An aspartate sat beside a cluster of nonpolar side chains on the helical face of the target, the terminase small subunit from an unclassified Caudoviricetes phage. A minibinder of 94 residues lay across this face. All structures and binding effects described here were predicted by computation, and none was measured in a laboratory.

Target sequence: MQIAGSAVEHAEKHHAYIDGRSARTIRGMIRGALKVQADISASITDEDTRKEFDEIFAEDVARAESAAALMTGAMEREGASE

Starting binder: MRRERERLERVAREIERQVEELREERRSSRSRRSRLPPEVREELYEIAEDIGEGAIRRYRIVMRAAGGDPRLYRLGIQLLELKKQIIRRIARVL

Predicted starting complex, target first:
Amino acid sequence: MQIAGSAVEHAEKHHAYIDGRSARTIRGMIRGALKVQADISASITDEDTRKEFDEIFAEDVARAESAAALMTGAMEREGASE
Amino acid sequence: MRRERERLERVAREIERQVEELREERRSSRSRRSRLPPEVREELYEIAEDIGEGAIRRYRIVMRAAGGDPRLYRLGIQLLELKKQIIRRIARVL
């Protein structure tokens, strides 16, 4: 059985000196951006244009996640919830 | 329909301005208020600039693909507004 234990405990193992509230907000905005990017891709009718858009999309996700990880403070920082 | 296109163009210029401001601040040497390690701060600058440049590339694709379709312009605006906010949030810790 494969447990999707992708619970992001990376912040627990890395002590980033960044405000945890800002990191959580950025992650929420990343989820919103991913949905909008998928809607745009679905609305592009030209296949070559859509492929170009989709390639950039993967890069942005990786960069945004890196920013969120760097901005995450120690896991002991106070967020909205634990 | 021209309104949505113009608004998308405006948000793109706002992002370009954000990136230019980040580049200028990055070049002015030491951060006055940042308590981040220098290597983390440099990486956050690079990430924020990359997000901004990526947003501009997406803006250009949307402008090519929309062909006057107001829905695609509106989606582009939503996307760029979100990326603008992400950049702003990163900039707040620099």
């Amino acid at each position: 059985m494969q447990i999707a234990g992708s619970a992001v405990e990376h912040a627990e193992k890395h002590h980033a000196y960044i405000d945890g509230r800002s990191a959580r907000t950025i992650r929420g905005m990343i989820r919103g951006a991913l949905k909008v990017q998928a809607d745009i891709s679905a609305s592009i009718t030209d296949e070559d244009t859509r492929k170009e858009f989709d390639e950039i999309f993967a890069e942005d996700v990786a960069r945004a996640e890196s920013a969120a990880a760097l901005m995450t403070g120690a896991m002991e920082r106070e967020g909205a919830s634990e | 329909m021209r309104r949505e296109r113009e608004r998308l163009e405006r948000v793109a210029r706002e992002i370009e301005r954000q990136v230019e401001e980040l580049r200028e601040e990055r070049r002015s040497s030491r951060s006055r208020r940042s308590r981040l390690p220098p290597e983390v701060r440099e990486e956050l600058y690079e990430i924020a600039e990359d997000i901004g440049e990526g947003a501009i590339r997406r803006y250009r694709i949307v402008m090519r693909a929309a062909g006057g379709d107001p829905r695609l312009y509106r989606l582009g605006i939503q996307l760029l507004e979100l990326k603008k906010q992400i950049i702003r949030r990163i900039a707040r810790v620099l």

The binder used its second and third helices. From the second, Arg58 and Ile61 met target Phe53, while Leu44 and Ile47 covered the stretch from target Ser66 to Met71. From the third, Leu75, Leu79, Leu82 and Ile86 followed a ridge running from target Ile40 to Met29. The target's aspartate, Asp60, formed salt bridges with binder Arg58 and Lys83. Each variant changed the binder alone and was compared with the incumbent, the best design up to that point.

Arg64Val/Ala65Pro greatly reduced predicted binding. Arg64 had formed a salt bridge with target Glu52, and Ala65 had touched target Ile44. The variant could not be placed on the target with confidence, so its contacts are unknown. Proline lacks the backbone hydrogen that a helix needs and valine is a poor helix former, so the second helix may have been disrupted.

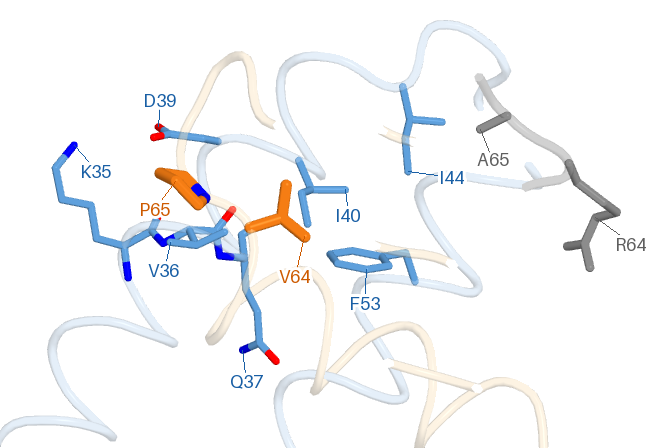
Arg64Val/Ala65Pro is laid onto the earlier pose near target Ile40, Ile44 and Phe53, with old side chains gray, new ones orange and target residues blue. These views use one predicted model apiece and draw its polar contacts as dashes; a bond that most other predictions lack is treated as absent in the text.

With Arg57Lys/Leu72Gly, predicted binding was essentially unchanged. Lysine still lay against target Ile56 but gave up the arginine's salt bridge to Glu59, along with its unfavorable proximity to Arg63. Glycine lost the leucine's contact with target Ile40. Neither lost interaction appeared essential, and the starting design remained the incumbent.

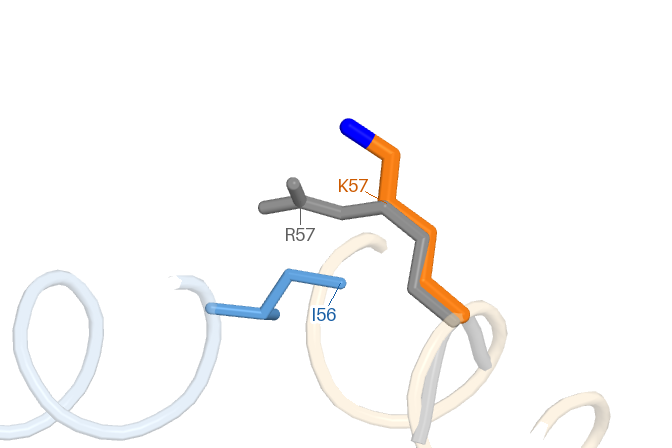
Arg57Lys is shown by target Ile56, with the old binder laid onto the new pose.

Glu43Arg/Arg64Lys also left predicted binding about the same. Position 43, previously without a steady partner, now reached target Leu70, while Lys64 only grazed target Glu52 where arginine had made a salt bridge. The gain and loss may have offset each other, or both may have been minor.

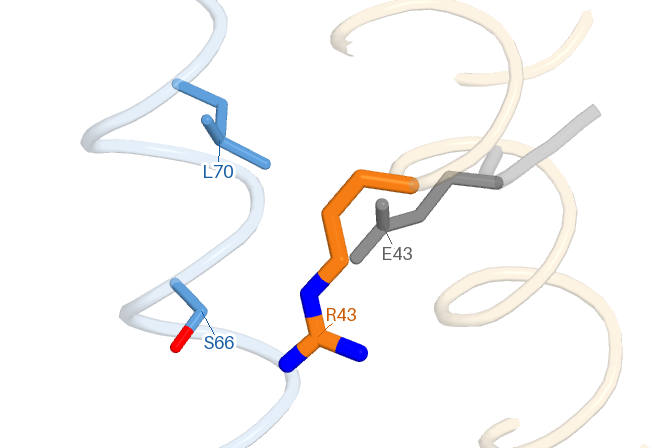
Glu43Arg is shown with target Ser66 and Leu70.

Leu75Ile/Leu82Phe reduced predicted binding. Ile75 kept the leucine's contacts with target Val36, Asp39 and Ile40, and Phe82 added Val36 to its existing neighbors Met29, Gly32 and Ala33. Elsewhere some contacts formed, but binder Arg58 lost a hydrogen bond to the backbone of target Ile56 and Ala65 left target Ile44. The altered shapes may have shifted the helices; touching more of the target did not ensure a better fit.

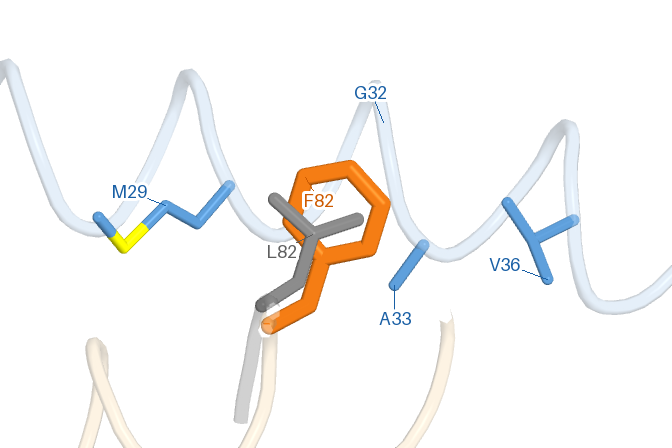
Leu82Phe is shown against target Met29, Gly32, Ala33 and Val36.

After Glu43Asp/Leu79Lys, predicted binding was sharply reduced. Asp43 gained a hydrogen bond to target His10. Leu79 had nestled among target Ala33, Gln37 and Ile40, whereas lysine lay against Ile40 and Phe57. Burying a charge among nonpolar groups is costly and could explain the loss, although the two changes were not separated.

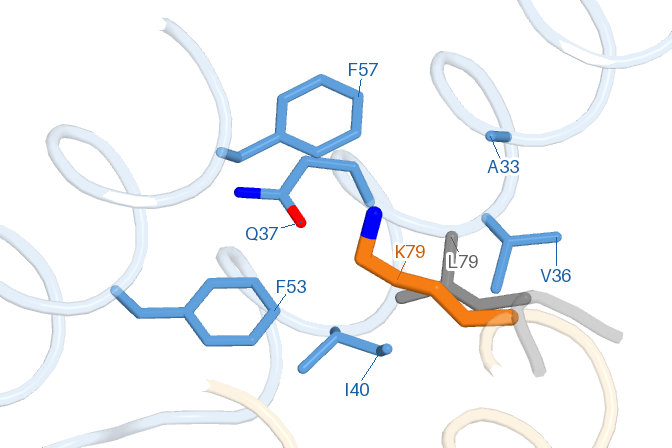
Leu79Lys is shown among target Ala33, Gln37, Ile40 and Phe57.

Asp50Glu/Arg89Glu made no clear difference to predicted binding. The longer acid at position 50 preserved the salt bridge with target Arg63. Glu89 lay along target Thr25, Ile26 and Met29 as arginine had, and added a hydrogen bond to Ser22. The nonpolar stem common to both side chains probably mattered more here than the charge at its tip.

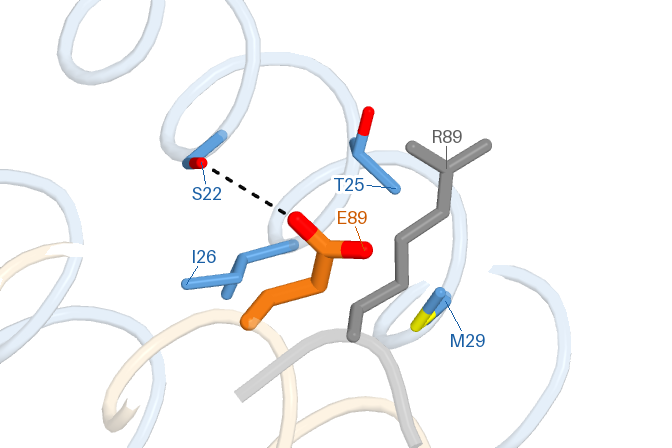
Arg89Glu is shown with target Ser22, Thr25, Ile26 and Met29.

Predicted binding was reduced by Ile61Met/Arg64His. Methionine retained the isoleucine's contacts with target Glu52 and Phe53 and extended to Ile56, while histidine lost the salt bridge to Glu52. A flexible methionine may have fitted less well than a compact isoleucine, but the pair did not establish which change was responsible.

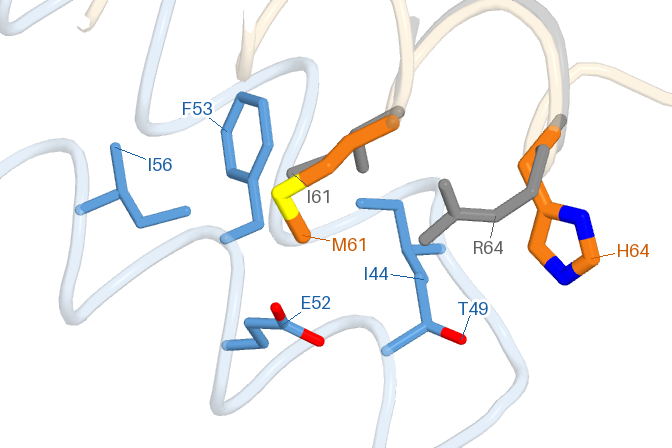
Ile61Met/Arg64His is shown near target Glu52, Phe53 and Ile56.

Leu36Asn/Lys83Glu improved predicted binding, and this variant became the incumbent. In the binder's loop, position 36 lost its contact with target Tyr17. Position 83 traded a hydrogen bond to target Gln37 and a salt bridge to Asp60 for a like charge near Asp60. These losses do not explain an improvement. Binder Leu44 and Ile47 did gain contacts with target Ala67 and Arg63, but both had also appeared in weaker variants.

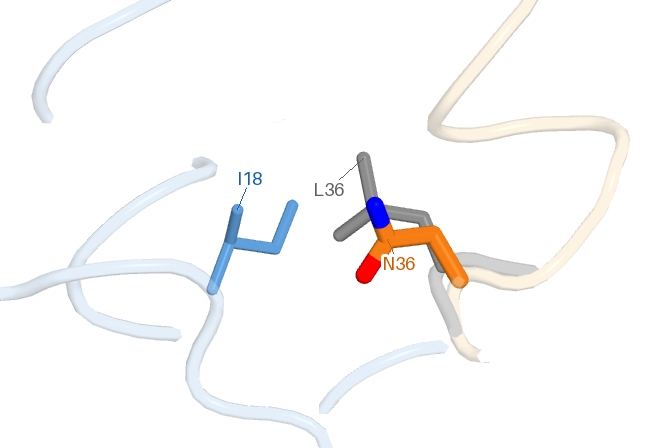
Leu36Asn is shown near target Ile18, with the old binder laid onto the new pose.

On this new background, Pro37Ala/Ile86Gln left predicted binding effectively unchanged. Alanine gave up the proline's contact with target His10, and glutamine rested on target Met29 as isoleucine had. The loop contact seemed dispensable, and position 86 could accommodate a polar side chain of some length.

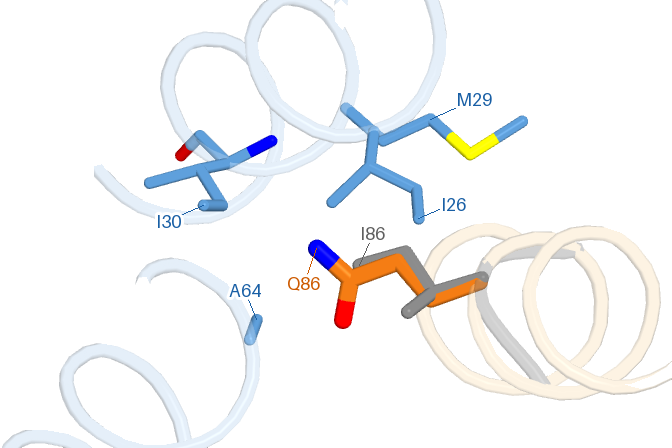
Ile86Gln is shown with target Ile26, Met29, Ile30 and Ala64.

Glu43Ser/Glu83Gln reduced predicted binding. In the incumbent, Glu43 had come to form a salt bridge with target Arg63 and to touch Leu70; serine did neither and met Ala7 instead. Gln83 removed the like charge near target Asp60 but found no steady partner. Binder Leu44 and Ile47 also lost contacts with target Arg63, Ser66 and Ala67, suggesting that this end of the second helix had loosened.

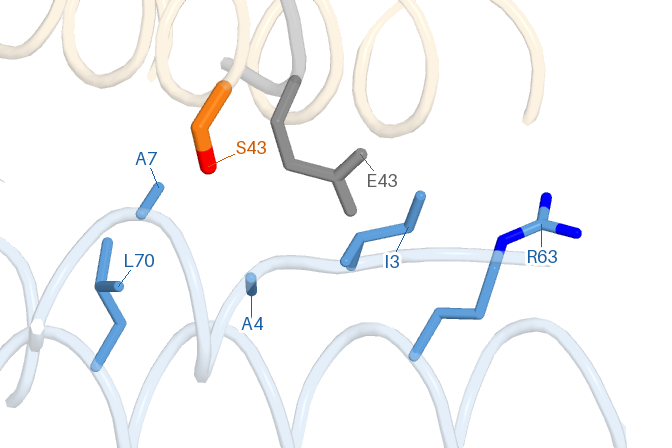
Glu43Ser is shown with target Ala7, Arg63 and Leu70.

For Glu39Arg/Leu75Asp, predicted binding stayed level. Position 39 lost only a glancing contact with target His10. Asp75 still touched target Ile40, but gave up the leucine's packing against Val36 and Asp39 and brought a like charge close to the latter. That this was tolerated suggests a position near the rim, where water could screen the charges.

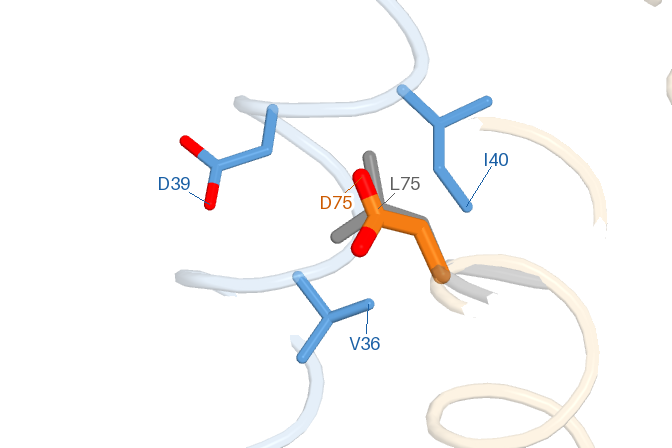
Leu75Asp is shown beside target Val36, Asp39 and Ile40.

Asn36Leu/Arg58Glu greatly improved predicted binding and was carried forward as the incumbent. The restored Leu36 made no steady target contact. Glu58 kept the arginine's contacts with target Phe53, Ile56 and Phe57, but replaced its salt bridge to Asp60 with a like charge. Meanwhile the backbone of binder Ala55 formed a hydrogen bond with Asp60, Leu79 reached target Phe53 and Ile86 reached target Ala64. Removing the bulky arginine may have let the helices settle closer, though neither change was tested alone.

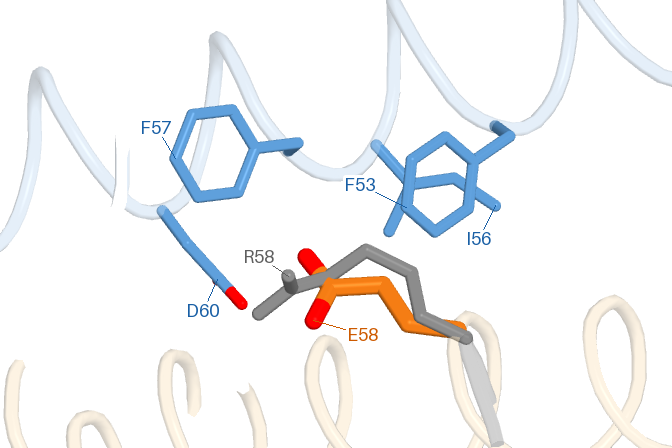
Arg58Glu is shown with target Phe53, Ile56, Phe57 and Asp60.

Glu58Leu/Arg71Gln produced no appreciable change in predicted binding. Leucine touched the same target Phe53, Ile56 and Phe57 as glutamate, while Gln71 lost a hydrogen bond to target Ser43. Position 58 therefore seemed to need no negative charge, and a medium-sized side chain able to cover this nonpolar cluster appeared sufficient.

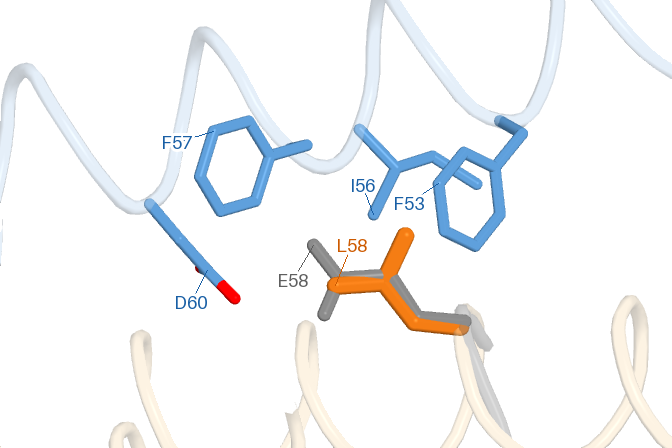
Glu58Leu is shown against target Phe53, Ile56, Phe57 and Asp60.

Predicted binding held steady with Arg64Glu/Arg89Glu. Glu64 lost the salt bridge to target Glu52, and Glu89 again added a hydrogen bond to target Ser22 while staying against Thr25, Ile26 and Met29. Tolerance of both charge reversals suggested that these outlying positions contributed little through charge.

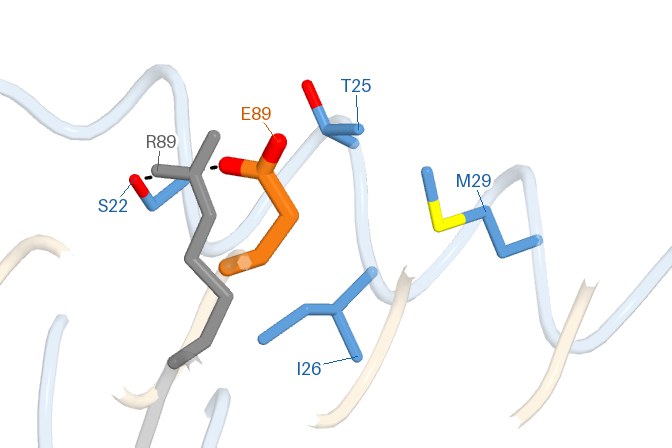
Arg89Glu is shown alongside target Ser22, Thr25, Ile26 and Met29.

Gly54Lys/Arg71His likewise left predicted binding much as it was. Glycine had only brushed target Ile56 and Asp60, whereas lysine lay against both and against Glu59. His71 kept just a faint contact with target Ser43. The added surface may have been offset by losses elsewhere, including the hydrogen bond from the binder's Ala55 backbone to target Asp60.

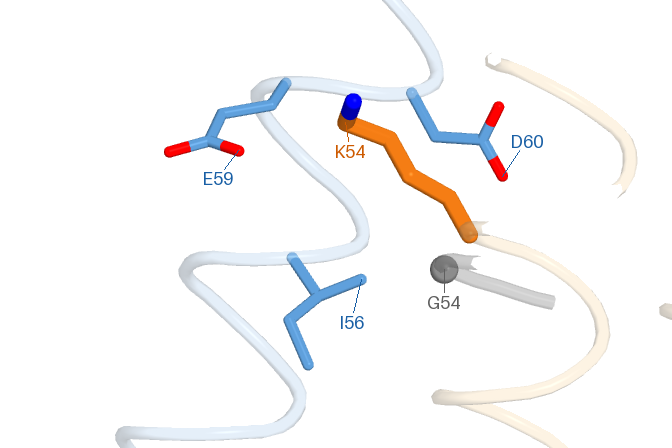
Gly54Lys is shown with target Ile56, Glu59 and Asp60.

With Leu36Phe/Ala65Phe, predicted binding neither rose nor fell appreciably. Phe36 found target Ile18, where leucine had no steady partner, and Phe65 lay against target Ile44 and Thr45, where alanine had only skimmed Ile44. Both rings met the margins of the site, where they probably remained too exposed to add much.

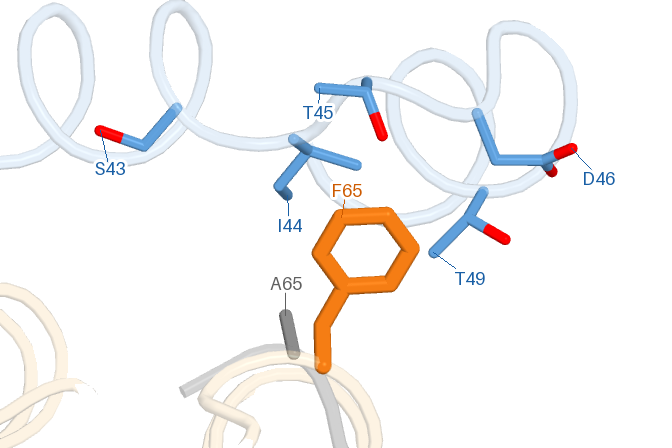
Ala65Phe is shown near target Ser43, Ile44 and Thr45.

Leu82Val/Ile86Ala reduced predicted binding. Valine kept target Met29 and Ala33 but lost Gly32. Alanine only grazed target Ile26 and Met29, whereas isoleucine had rested on Met29 and Ala64. Binder Leu79 also lost target Ala33, and the Ala55 hydrogen bond to target Asp60 disappeared. Shortening two side chains on neighboring helical turns probably left the surface around target Met29 poorly filled.

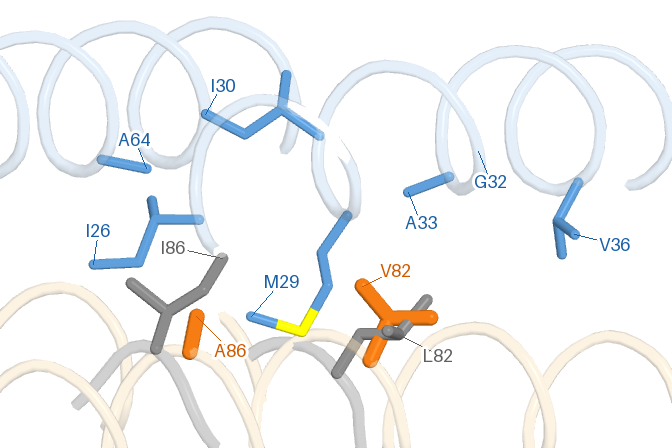
Leu82Val/Ile86Ala is shown with target Ile26, Met29, Gly32, Ala33 and Ala64.

Under Ile47Leu/Glu58Arg, predicted binding was reduced. Leucine retained the contacts with target Arg63, Ser66 and Ala67, and arginine regained its salt bridge to target Asp60. However, the Ala55 backbone bond to Asp60 and the contact of Leu79 with target Phe53, both gained when arginine left, were lost, as was the Arg71 bond to target Ser43. This fitted the idea that arginine crowded the interface, although Leu47 may have contributed.

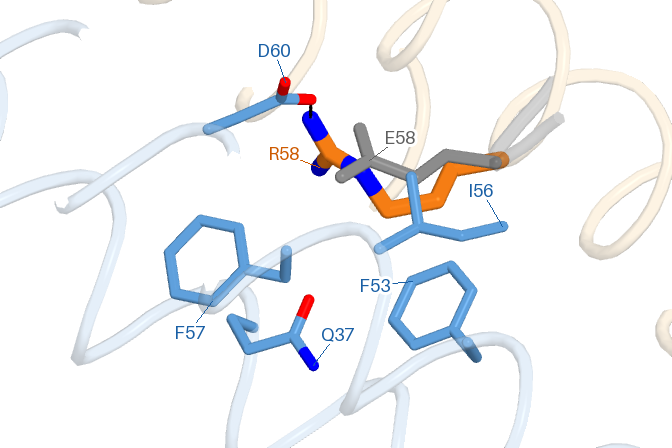
Glu58Arg is shown with target Gln37, Phe53, Ile56, Phe57 and Asp60.

Arg64His/Val93Asn left predicted binding about where it stood. Histidine again lost the salt bridge to target Glu52, and asparagine touched target Met71 as valine had. The result supported the view that this salt bridge was dispensable and that the end of the third helix tolerated a polar residue.

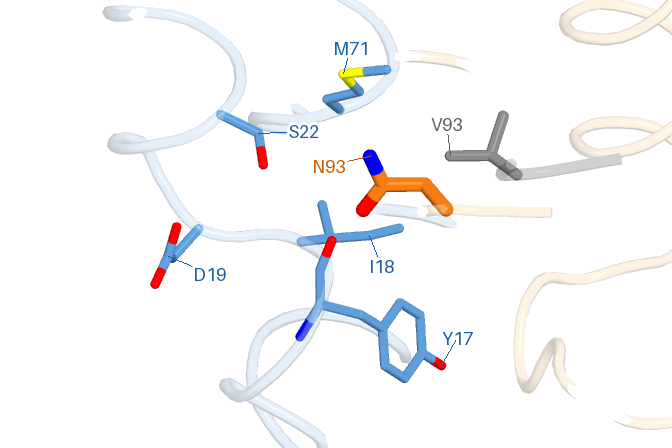
Val93Asn is shown near target Tyr17, Ile18 and Met71.

The best design overall was the Asn36Leu/Arg58Glu variant. Because position 36 had returned to leucine, it differed from the start only by Arg58Glu/Lys83Glu. Its predicted binding was greatly improved over the starting design, and its interface was modelled with confidence.

Final binder: MRRERERLERVAREIERQVEELREERRSSRSRRSRLPPEVREELYEIAEDIGEGAIREYRIVMRAAGGDPRLYRLGIQLLELEKQIIRRIARVL

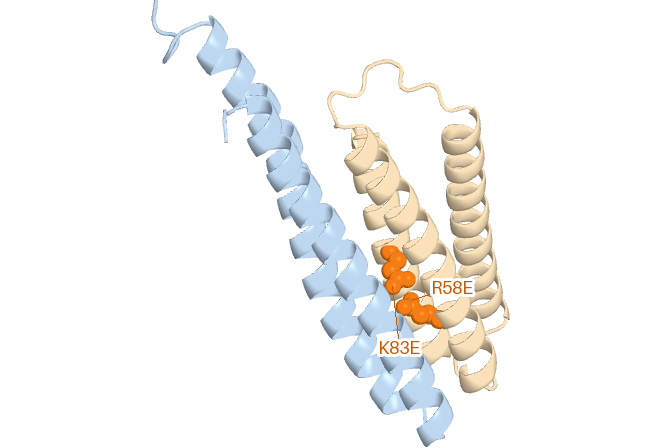
The final complex is shown with the target pale blue, the binder pale orange and the side chains that differ from the start as orange spheres.

The predictions favored a binder that fitted closely over the target's nonpolar surface. Leucine at binder position 79 covered target Ala33, Ile40, Phe53 and Phe57, and isoleucine at 61 met Phe53. Leucine at 82 and a side chain larger than alanine at 86 filled the space around target Met29. Binder Glu43, Leu44 and Ile47 held the stretch from target Arg63 to Leu70. Near target Asp60, the favored arrangement was glutamate or leucine at 58, glutamate at 83 and a hydrogen bond from the binder's backbone, despite the loss of both original salt bridges there. Positions 64, 71 and 89 accepted varied polar side chains, and extra aromatic bulk at the margins brought no predicted gain.

The changes to avoid, each seen only with a partner, were proline within the second helix, lysine at 79, arginine at 58, methionine at 61, a short side chain at 43, phenylalanine at 82, and shrinking 82 and 86 together. On this target, the predictions appeared to favor a well-fitted shape over the pairing of opposite charges.